# Fitting a minibinder to a hydrophobic patch among charged residues

Isoleucine side chains favor nonpolar company, while aspartate and glutamate favor water or a positive charge. This site, on a Ca2+-binding protein of the EF-hand superfamily from Reichenbachiella, puts both kinds close together and mixes in some arginines. A binder has to accommodate these conflicting chemistries on one surface.

The target sequence: MLTPLQIRKLSHFFNILDFDKNGSIEADDFEAIGENLAIIRDIDLDTPEYEVVMGMTQGIWEKLVPYVENGQGTREQWLQFMTVLLDPKNIETYKKYLNNFVSTLFKLFDINDDGYISQTEYIDLFIGMRIEVRFAPKAFRNLDTNQDGRLSKEEMIRSVDQFMRSDNPNAAGNWLFGGWEESKV

The starting design, a 63-residue minibinder: MTPDERFVDFVIEFVREMFRASKKYKPALIVLIFAANRILKRRGASKETRKRLRDFLREFPAQ

Folding the sequences together gives this model.
Amino acid sequence: MLTPLQIRKLSHFFNILDFDKNGSIEADDFEAIGENLAIIRDIDLDTPEYEVVMGMTQGIWEKLVPYVENGQGTREQWLQFMTVLLDPKNIETYKKYLNNFVSTLFKLFDINDDGYISQTEYIDLFIGMRIEVRFAPKAFRNLDTNQDGRLSKEEMIRSVDQFMRSDNPNAAGNWLFGGWEESKV
Amino acid sequence: MTPDERFVDFVIEFVREMFRASKKYKPALIVLIFAANRILKRRGASKETRKRLRDFLREFPAQ
């Protein structure tokens, strides 16, 4: 069962995906995010990197498909998908998806291949996902728990996991996608 | 000036004028800038021309 805090955070994630606010998400929403990330990262259409970014976003949609009707997922269906994914009996599958997601983000955004994501790169992620950019500096400061001005892969894994599973309203990872408290449930 | 450069000038000026008219247009204008970027990429615009619109894409959402 999702906690009230998880429902609020995961509903925030749904609202980001449902950019046109029609109450449903579909394959085109995930395709648009992939295309936007490719644009902001200057990834050309016929490159392996393009296949990586499009595969990441389409892969999330593909996992959601069993829960949706007529190619459209409501918030309730999104939350049902999340309830199953985050069920403790599925912990190994969840960890695999989590690690793959973070590894892909680093492949796309760690421009100098130093194992860290800078604040500039994190802002690009917000722009590509169409998250309110004014929250990105505060979100980055909260995720950067050792305050070295950059995000390690381990910090990002912890942050995504806290976003998805933490019931602590003060967890740093709650800020992964910005102003989650201002989002409507 | 190339047609691609004129397109970028037009998009930037249009977005700025619409935003001055009303802040409520911001989400739609962000979508428009992304769409304009896709058009330039499909047309094979130079890296310099595409960078102008990407720089604007980084600048505008922060306003």

Every structure and effect described here comes from computational prediction, and none from measurement. Each mutant of the binder is made from the best design so far, called the reference, and compared with it.

## 1. F34K

Q: Suppose someone swaps in F34K. Would that be an upgrade for binding?

A: No, a large predicted downgrade. In the reference, Phe34 on binder helix 2 rests against the target's Asn36, Ile39 and Ile127. With lysine there, the binder cannot be placed reliably. A charged group is probably a poor substitute for a nonpolar ring among isoleucines.

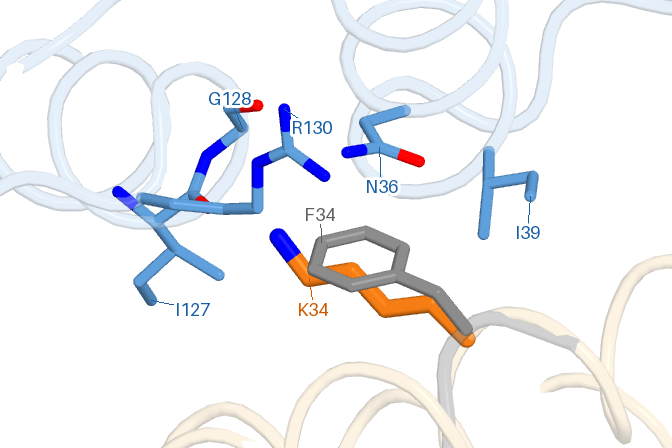
F34K laid onto the reference pose, with the old side chain gray, the new one orange, and target residues including Asn36, Ile39 and Ile127 blue. These views use one predicted model apiece and draw its polar contacts as dashes; a bond that most other predictions lack is treated as absent in the text.

## 2. N37Y

Q: Is binding preserved, improved or reduced following N37Y?

A: Improved, in the prediction. Asn37 on binder helix 2 lies against the target's Ile39, and tyrosine keeps that partner. Its ring plausibly offers the isoleucine more nonpolar surface than a small amide does. The gain comes even though binder Arg50 loses a salt bridge to target Asp42, and binder Leu57 parts from target Ile40 and Ile127. This mutant becomes the reference.

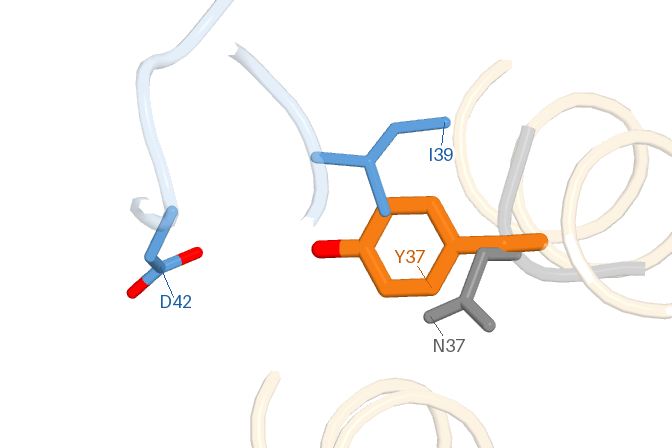
N37Y beside the target's Ile39 and Asp42.

## 3. R58N

Q: Does R58N tend to improve or spoil binding?

A: It is predicted to spoil it badly. Arg58 on binder helix 3 lies across the target's Ile40 and Ile127, hydrogen-bonds to the Ile40 backbone and forms a salt bridge with target Asp124. Asparagine only grazes Ile40 and Asp124. It seems to lack both the reach and the charge for this spot, and new contacts elsewhere do not make up the loss.

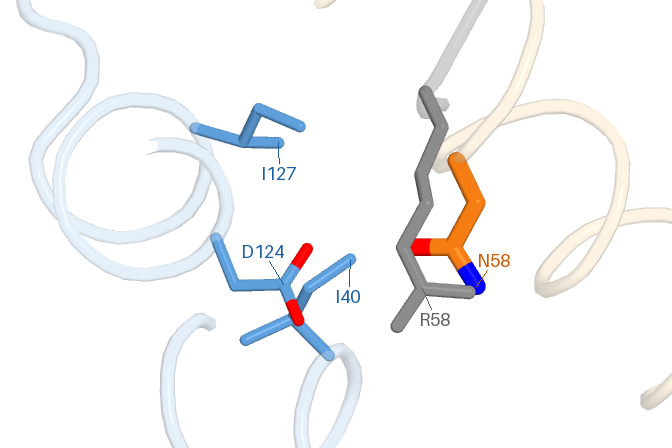
R58N with the target's Ile40, Asp124 and Ile127.

## 4. A21L

Q: What is the likely consequence of A21L for target engagement?

A: Probably no change in predicted engagement. Position 21 is on binder helix 1, where neither alanine nor leucine keeps a lasting contact with the target. The extra nonpolar surface apparently finds no partner, and the reference stays as it is.

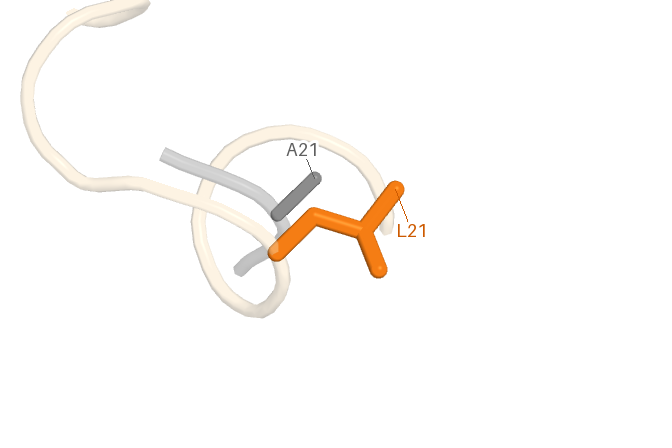
A21L, with no target residue near enough to draw.

## 5. P61F

Q: What happens to binding if P61F is introduced?

A: Predicted binding decreases. Pro61 on binder helix 3 touches the target's Val133, while phenylalanine also reaches target Phe126, Ile127, Arg130 and Ile131. Other contacts rearrange, and binder Lys26 loses its salt bridge to target Glu132. A bulky, rigid ring may disturb the fit, though the contacts do not settle the cause. A wider footprint is no guarantee of a better design.

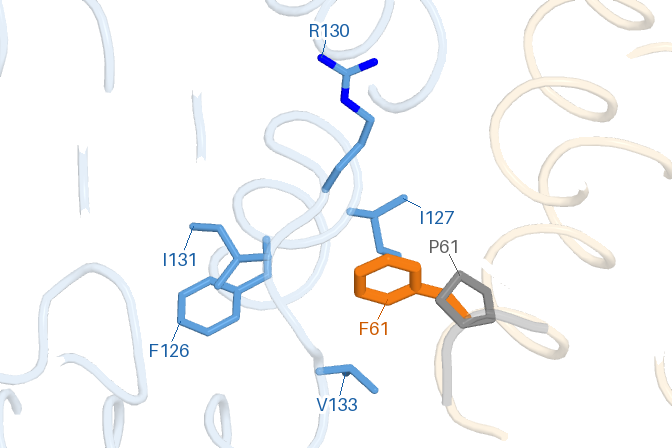
P61F among the target's Phe126, Ile127, Arg130, Ile131 and Val133.

## 6. P27L+R54N

Q: Would swapping in P27L+R54N be an upgrade?

A: No, the computed result is a steep downgrade. On binder helix 2, Leu27 gains a contact with the target's Phe19. On helix 3, Arg54 gives up its packing against target Ile40 and Asp42 and its salt bridge to Asp42, while asparagine instead hydrogen-bonds to the backbone of target Ile39. The missing arginine is the likelier culprit, but this pair cannot separate the two effects.

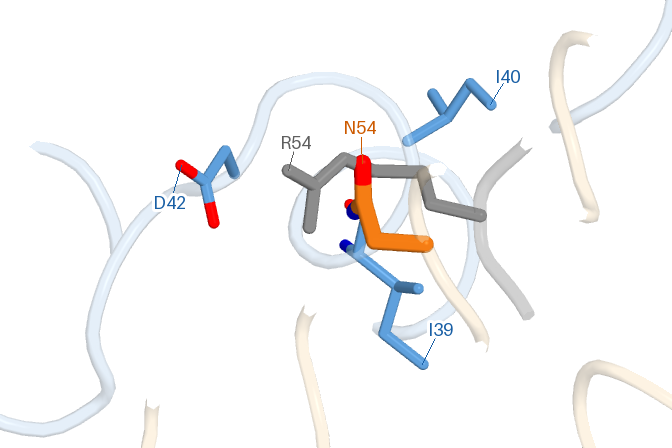
R54N near the target's Ile39, Ile40 and Asp42.

## 7. F34S

Q: Does F34S leave binding preserved, improved or reduced?

A: Sharply reduced, according to the prediction. Without the binder's ring against target Asn36, Ile39 and Ile127, no dependable arrangement of the complex emerges. Serine is small, polar and uncharged, which suggests that losing the nonpolar bulk is damaging even when no charge is added.

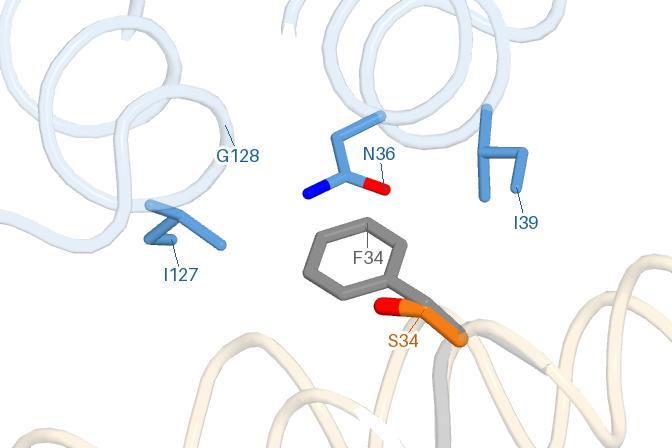
F34S laid onto the reference pose, with the target's Asn36, Ile39, Ile127 and Gly128.

## 8. R54E

Q: Is R54E likely to improve binding or spoil it?

A: It is expected to spoil it severely. Glutamate still touches the target's Asp42, but the salt bridge made by binder Arg54 gives way to neighboring negative charges, and the packing against target Ile40 disappears. This mutant isolates position 54. Repulsion probably adds to the cost of removing the arginine.

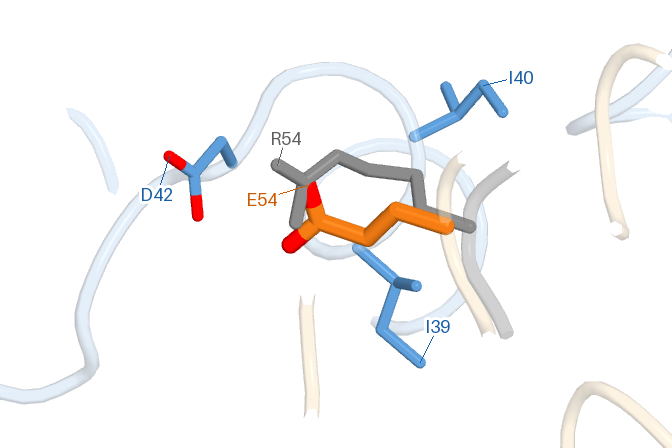
R54E near the target's Ile39, Ile40 and Asp42.

## 9. F34H

Q: If F34H goes in, what happens to binding?

A: Modelled binding decreases. The binder shifts on the target, and its histidine touches target Ala32, Glu35, Asn36 and Ile39, with a hydrogen bond to Asn36. The contact that phenylalanine makes with target Ile127 is gone. A ring appears to preserve more of the fit than lysine or serine does, but this polar one falls short despite its hydrogen bond.

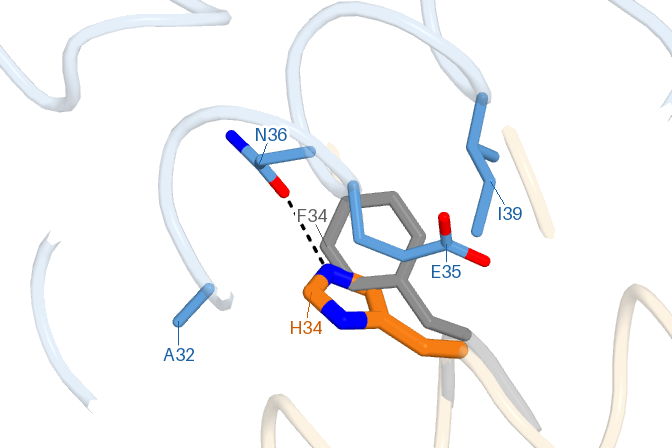
F34H, with the old binder laid onto the new pose, beside the target's Ala32, Glu35, Asn36 and Ile39.

## 10. E13S+P61A

Q: What does introducing E13S+P61A do to binding?

A: Predicted binding increases. Position 13 on binder helix 1 has no consistent target contact before or after. Binder Ala61 keeps proline's contact with target Val133 and adds Ile127, while binder Leu57 returns to target Ile40 and Ile127. Alanine may let helix 3 settle more comfortably on the isoleucines, although neither mutation is tested alone. Both pass into the new reference.

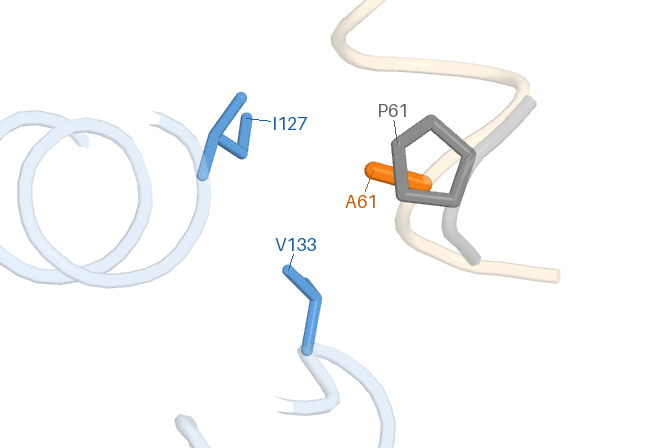
P61A next to the target's Ile127 and Val133.

## 11. K41R

Q: Suppose K41R is swapped in. Is that an upgrade?

A: Yes, a predicted upgrade. Lys41 on binder helix 2 pairs with the target's Asp44 and hydrogen-bonds to the backbone of its Ile43. Arginine instead forms a salt bridge with target Glu35 and leans on Leu45, while the binder's Lys47 and Arg50 take over pairing with Asp44. With the charge unchanged, the longer side chain seems to let the binder cover more of the acidic surface. This mutant is now the reference.

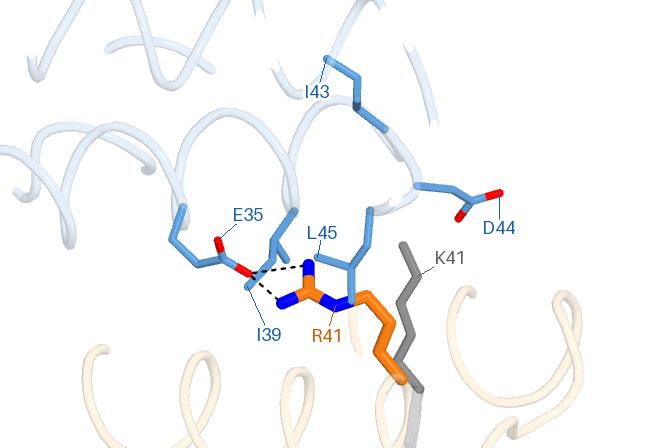
K41R with the target's Glu35, Ile39, Ile43, Asp44 and Leu45.

## 12. P27A+R50G

Q: Is binding preserved, improved or reduced after P27A+R50G?

A: Preserved, as modelled. Binder Pro27 touches the target's Phe19 in the current reference, and alanine does the same. Glycine at position 50 on binder helix 3 drops the salt bridge to target Asp44, perhaps cheaply because binder Lys47 also pairs with it. Neither mutation is kept.

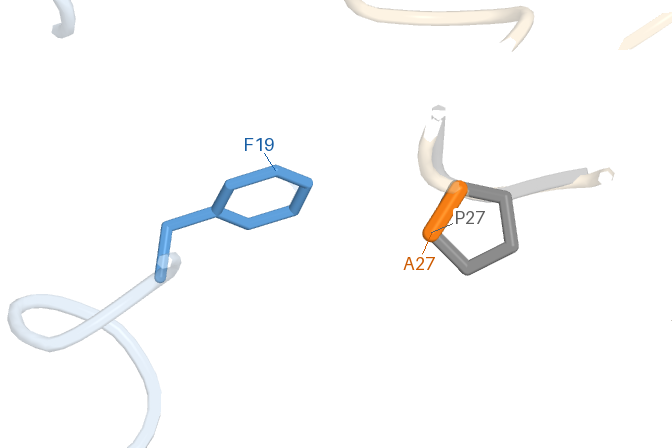
P27A beside the target's Phe19.

## 13. P27D

Q: Does P27D tend to help binding or harm it?

A: It seems to do neither in the prediction. Binder position 27 trades its nonpolar contact with target Phe19 for a salt bridge with target Arg130. The two interactions may be of similar worth, so an acidic residue is tolerable here, where it has a positive partner. The reference is unchanged.

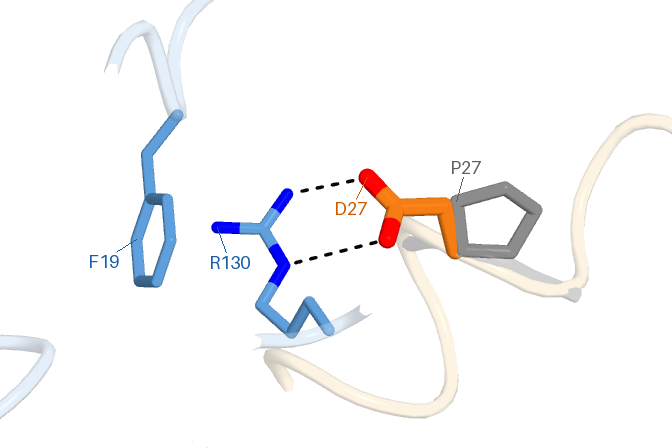
P27D with the target's Phe19 and Arg130.

## 14. D9E+Y37L

Q: What should D9E+Y37L mean for target engagement?

A: Probably no change in computed engagement. Position 9 on binder helix 1 has no stable hold on the target with either acid. Binder Leu37 sits against target Ile39 as tyrosine does, which fits the idea that nonpolar surface matters here more than aromaticity. The pair is not carried forward.

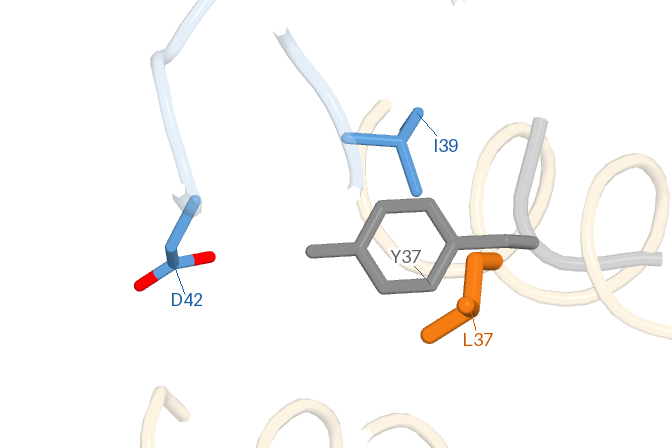
Y37L beside the target's Ile39 and Asp42.

## 15. K47N+A61M

Q: What happens to binding with K47N+A61M?

A: Predicted binding stays put. On binder helix 3, Asn47 loses lysine's salt bridge to target Asp44, while Met61 keeps target Ile127 and Val133 and adds Arg130. A gain could be cancelling a loss, or both mutations could be neutral. In this company, at least, position 61 accepts a larger, flexible side chain. The reference stands.

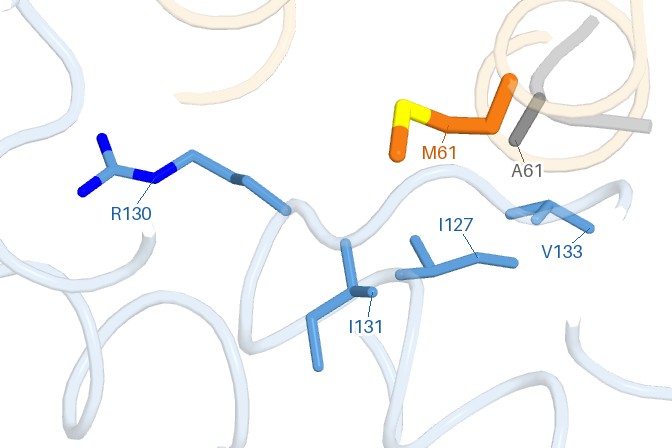
A61M among the target's Ile127, Arg130, Ile131 and Val133.

## 16. F34L

Q: Would F34L be an upgrade for binding?

A: No, a predicted downgrade. Binder Leu34 holds on to the target's Asn36 and Ile39 but loses Ile127. Being hydrophobic is apparently only part of the job, and phenylalanine's broad ring probably matters because it spans from Ile39 to Ile127.

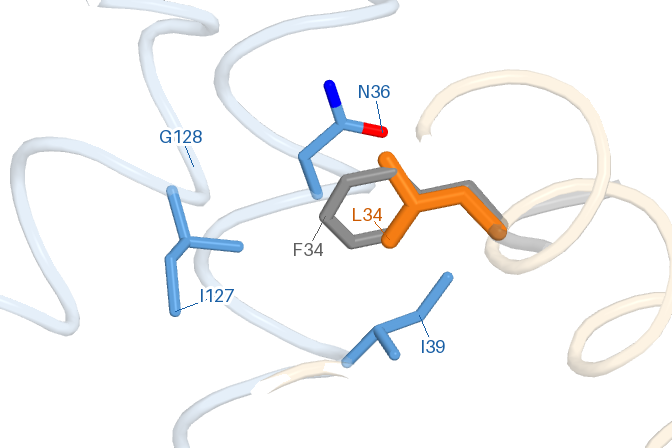
F34L with the target's Asn36, Ile39, Ile127 and Gly128.

## 17. K26V+L57S

Q: Following K26V+L57S, is binding preserved, improved or reduced?

A: Greatly reduced, in the computed comparison. On binder helix 2, Val26 loses lysine's salt bridge to target Glu132, along with its unfavorable closeness to target Arg134. On helix 3, Ser57 only brushes target Ile40 and Ile127, where leucine nestles against them. Lost hydrophobic packing is a plausible cause, but either mutation may contribute, and neither is kept.

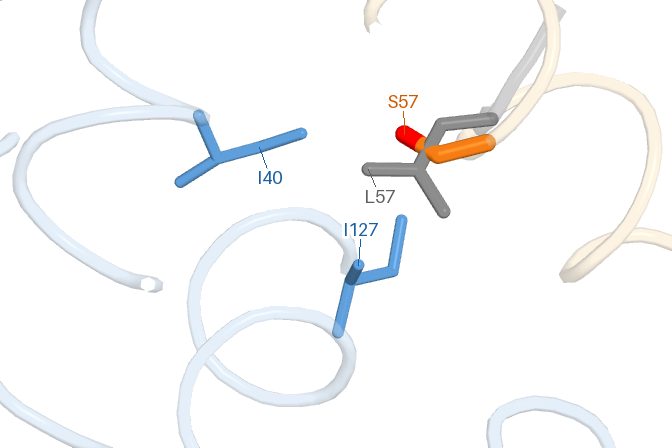
L57S next to the target's Ile40 and Ile127.

## The best design

The best design carries E13S+N37Y+K41R+P61A. Its predicted binding is far better than that of the start, and its interface is modelled with confidence.

Its sequence: MTPDERFVDFVISFVREMFRASKKYKPALIVLIFAAYRILRRRGASKETRKRLRDFLREFAAQ

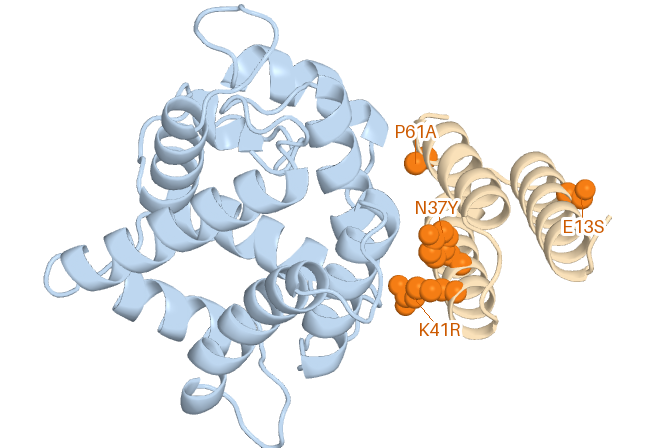
The whole final complex, with the target pale blue, the binder pale orange and the side chains that differ from the start as orange spheres.

## What this target wants from a binder

The predictions favor a nonpolar center, built from binder helices 2 and 3, over the target's Ile39, Ile40 and Ile127. Binder Phe34 outperforms every replacement tried. Position 37 prefers tyrosine to asparagine, with leucine apparently comparable, and Leu57 looks worth keeping, though its evidence comes from a double mutant.

Around that center, they favor arginines that both pack and pair with an acid: binder Arg54 with target Asp42, binder Arg58 with target Asp124, and binder Arg41 with target Glu35. Alanine at binder position 61 belongs to a favorable pair of mutations. Binder positions 27, 47 and 50 appear more forgiving, as do the sites tried on helix 1, though several were changed only in pairs.

The changes to avoid in the binder, by these predictions, are polar or smaller residues at 34, an acid at 54, short replacements for Arg58 and probably Arg54, and phenylalanine at 61.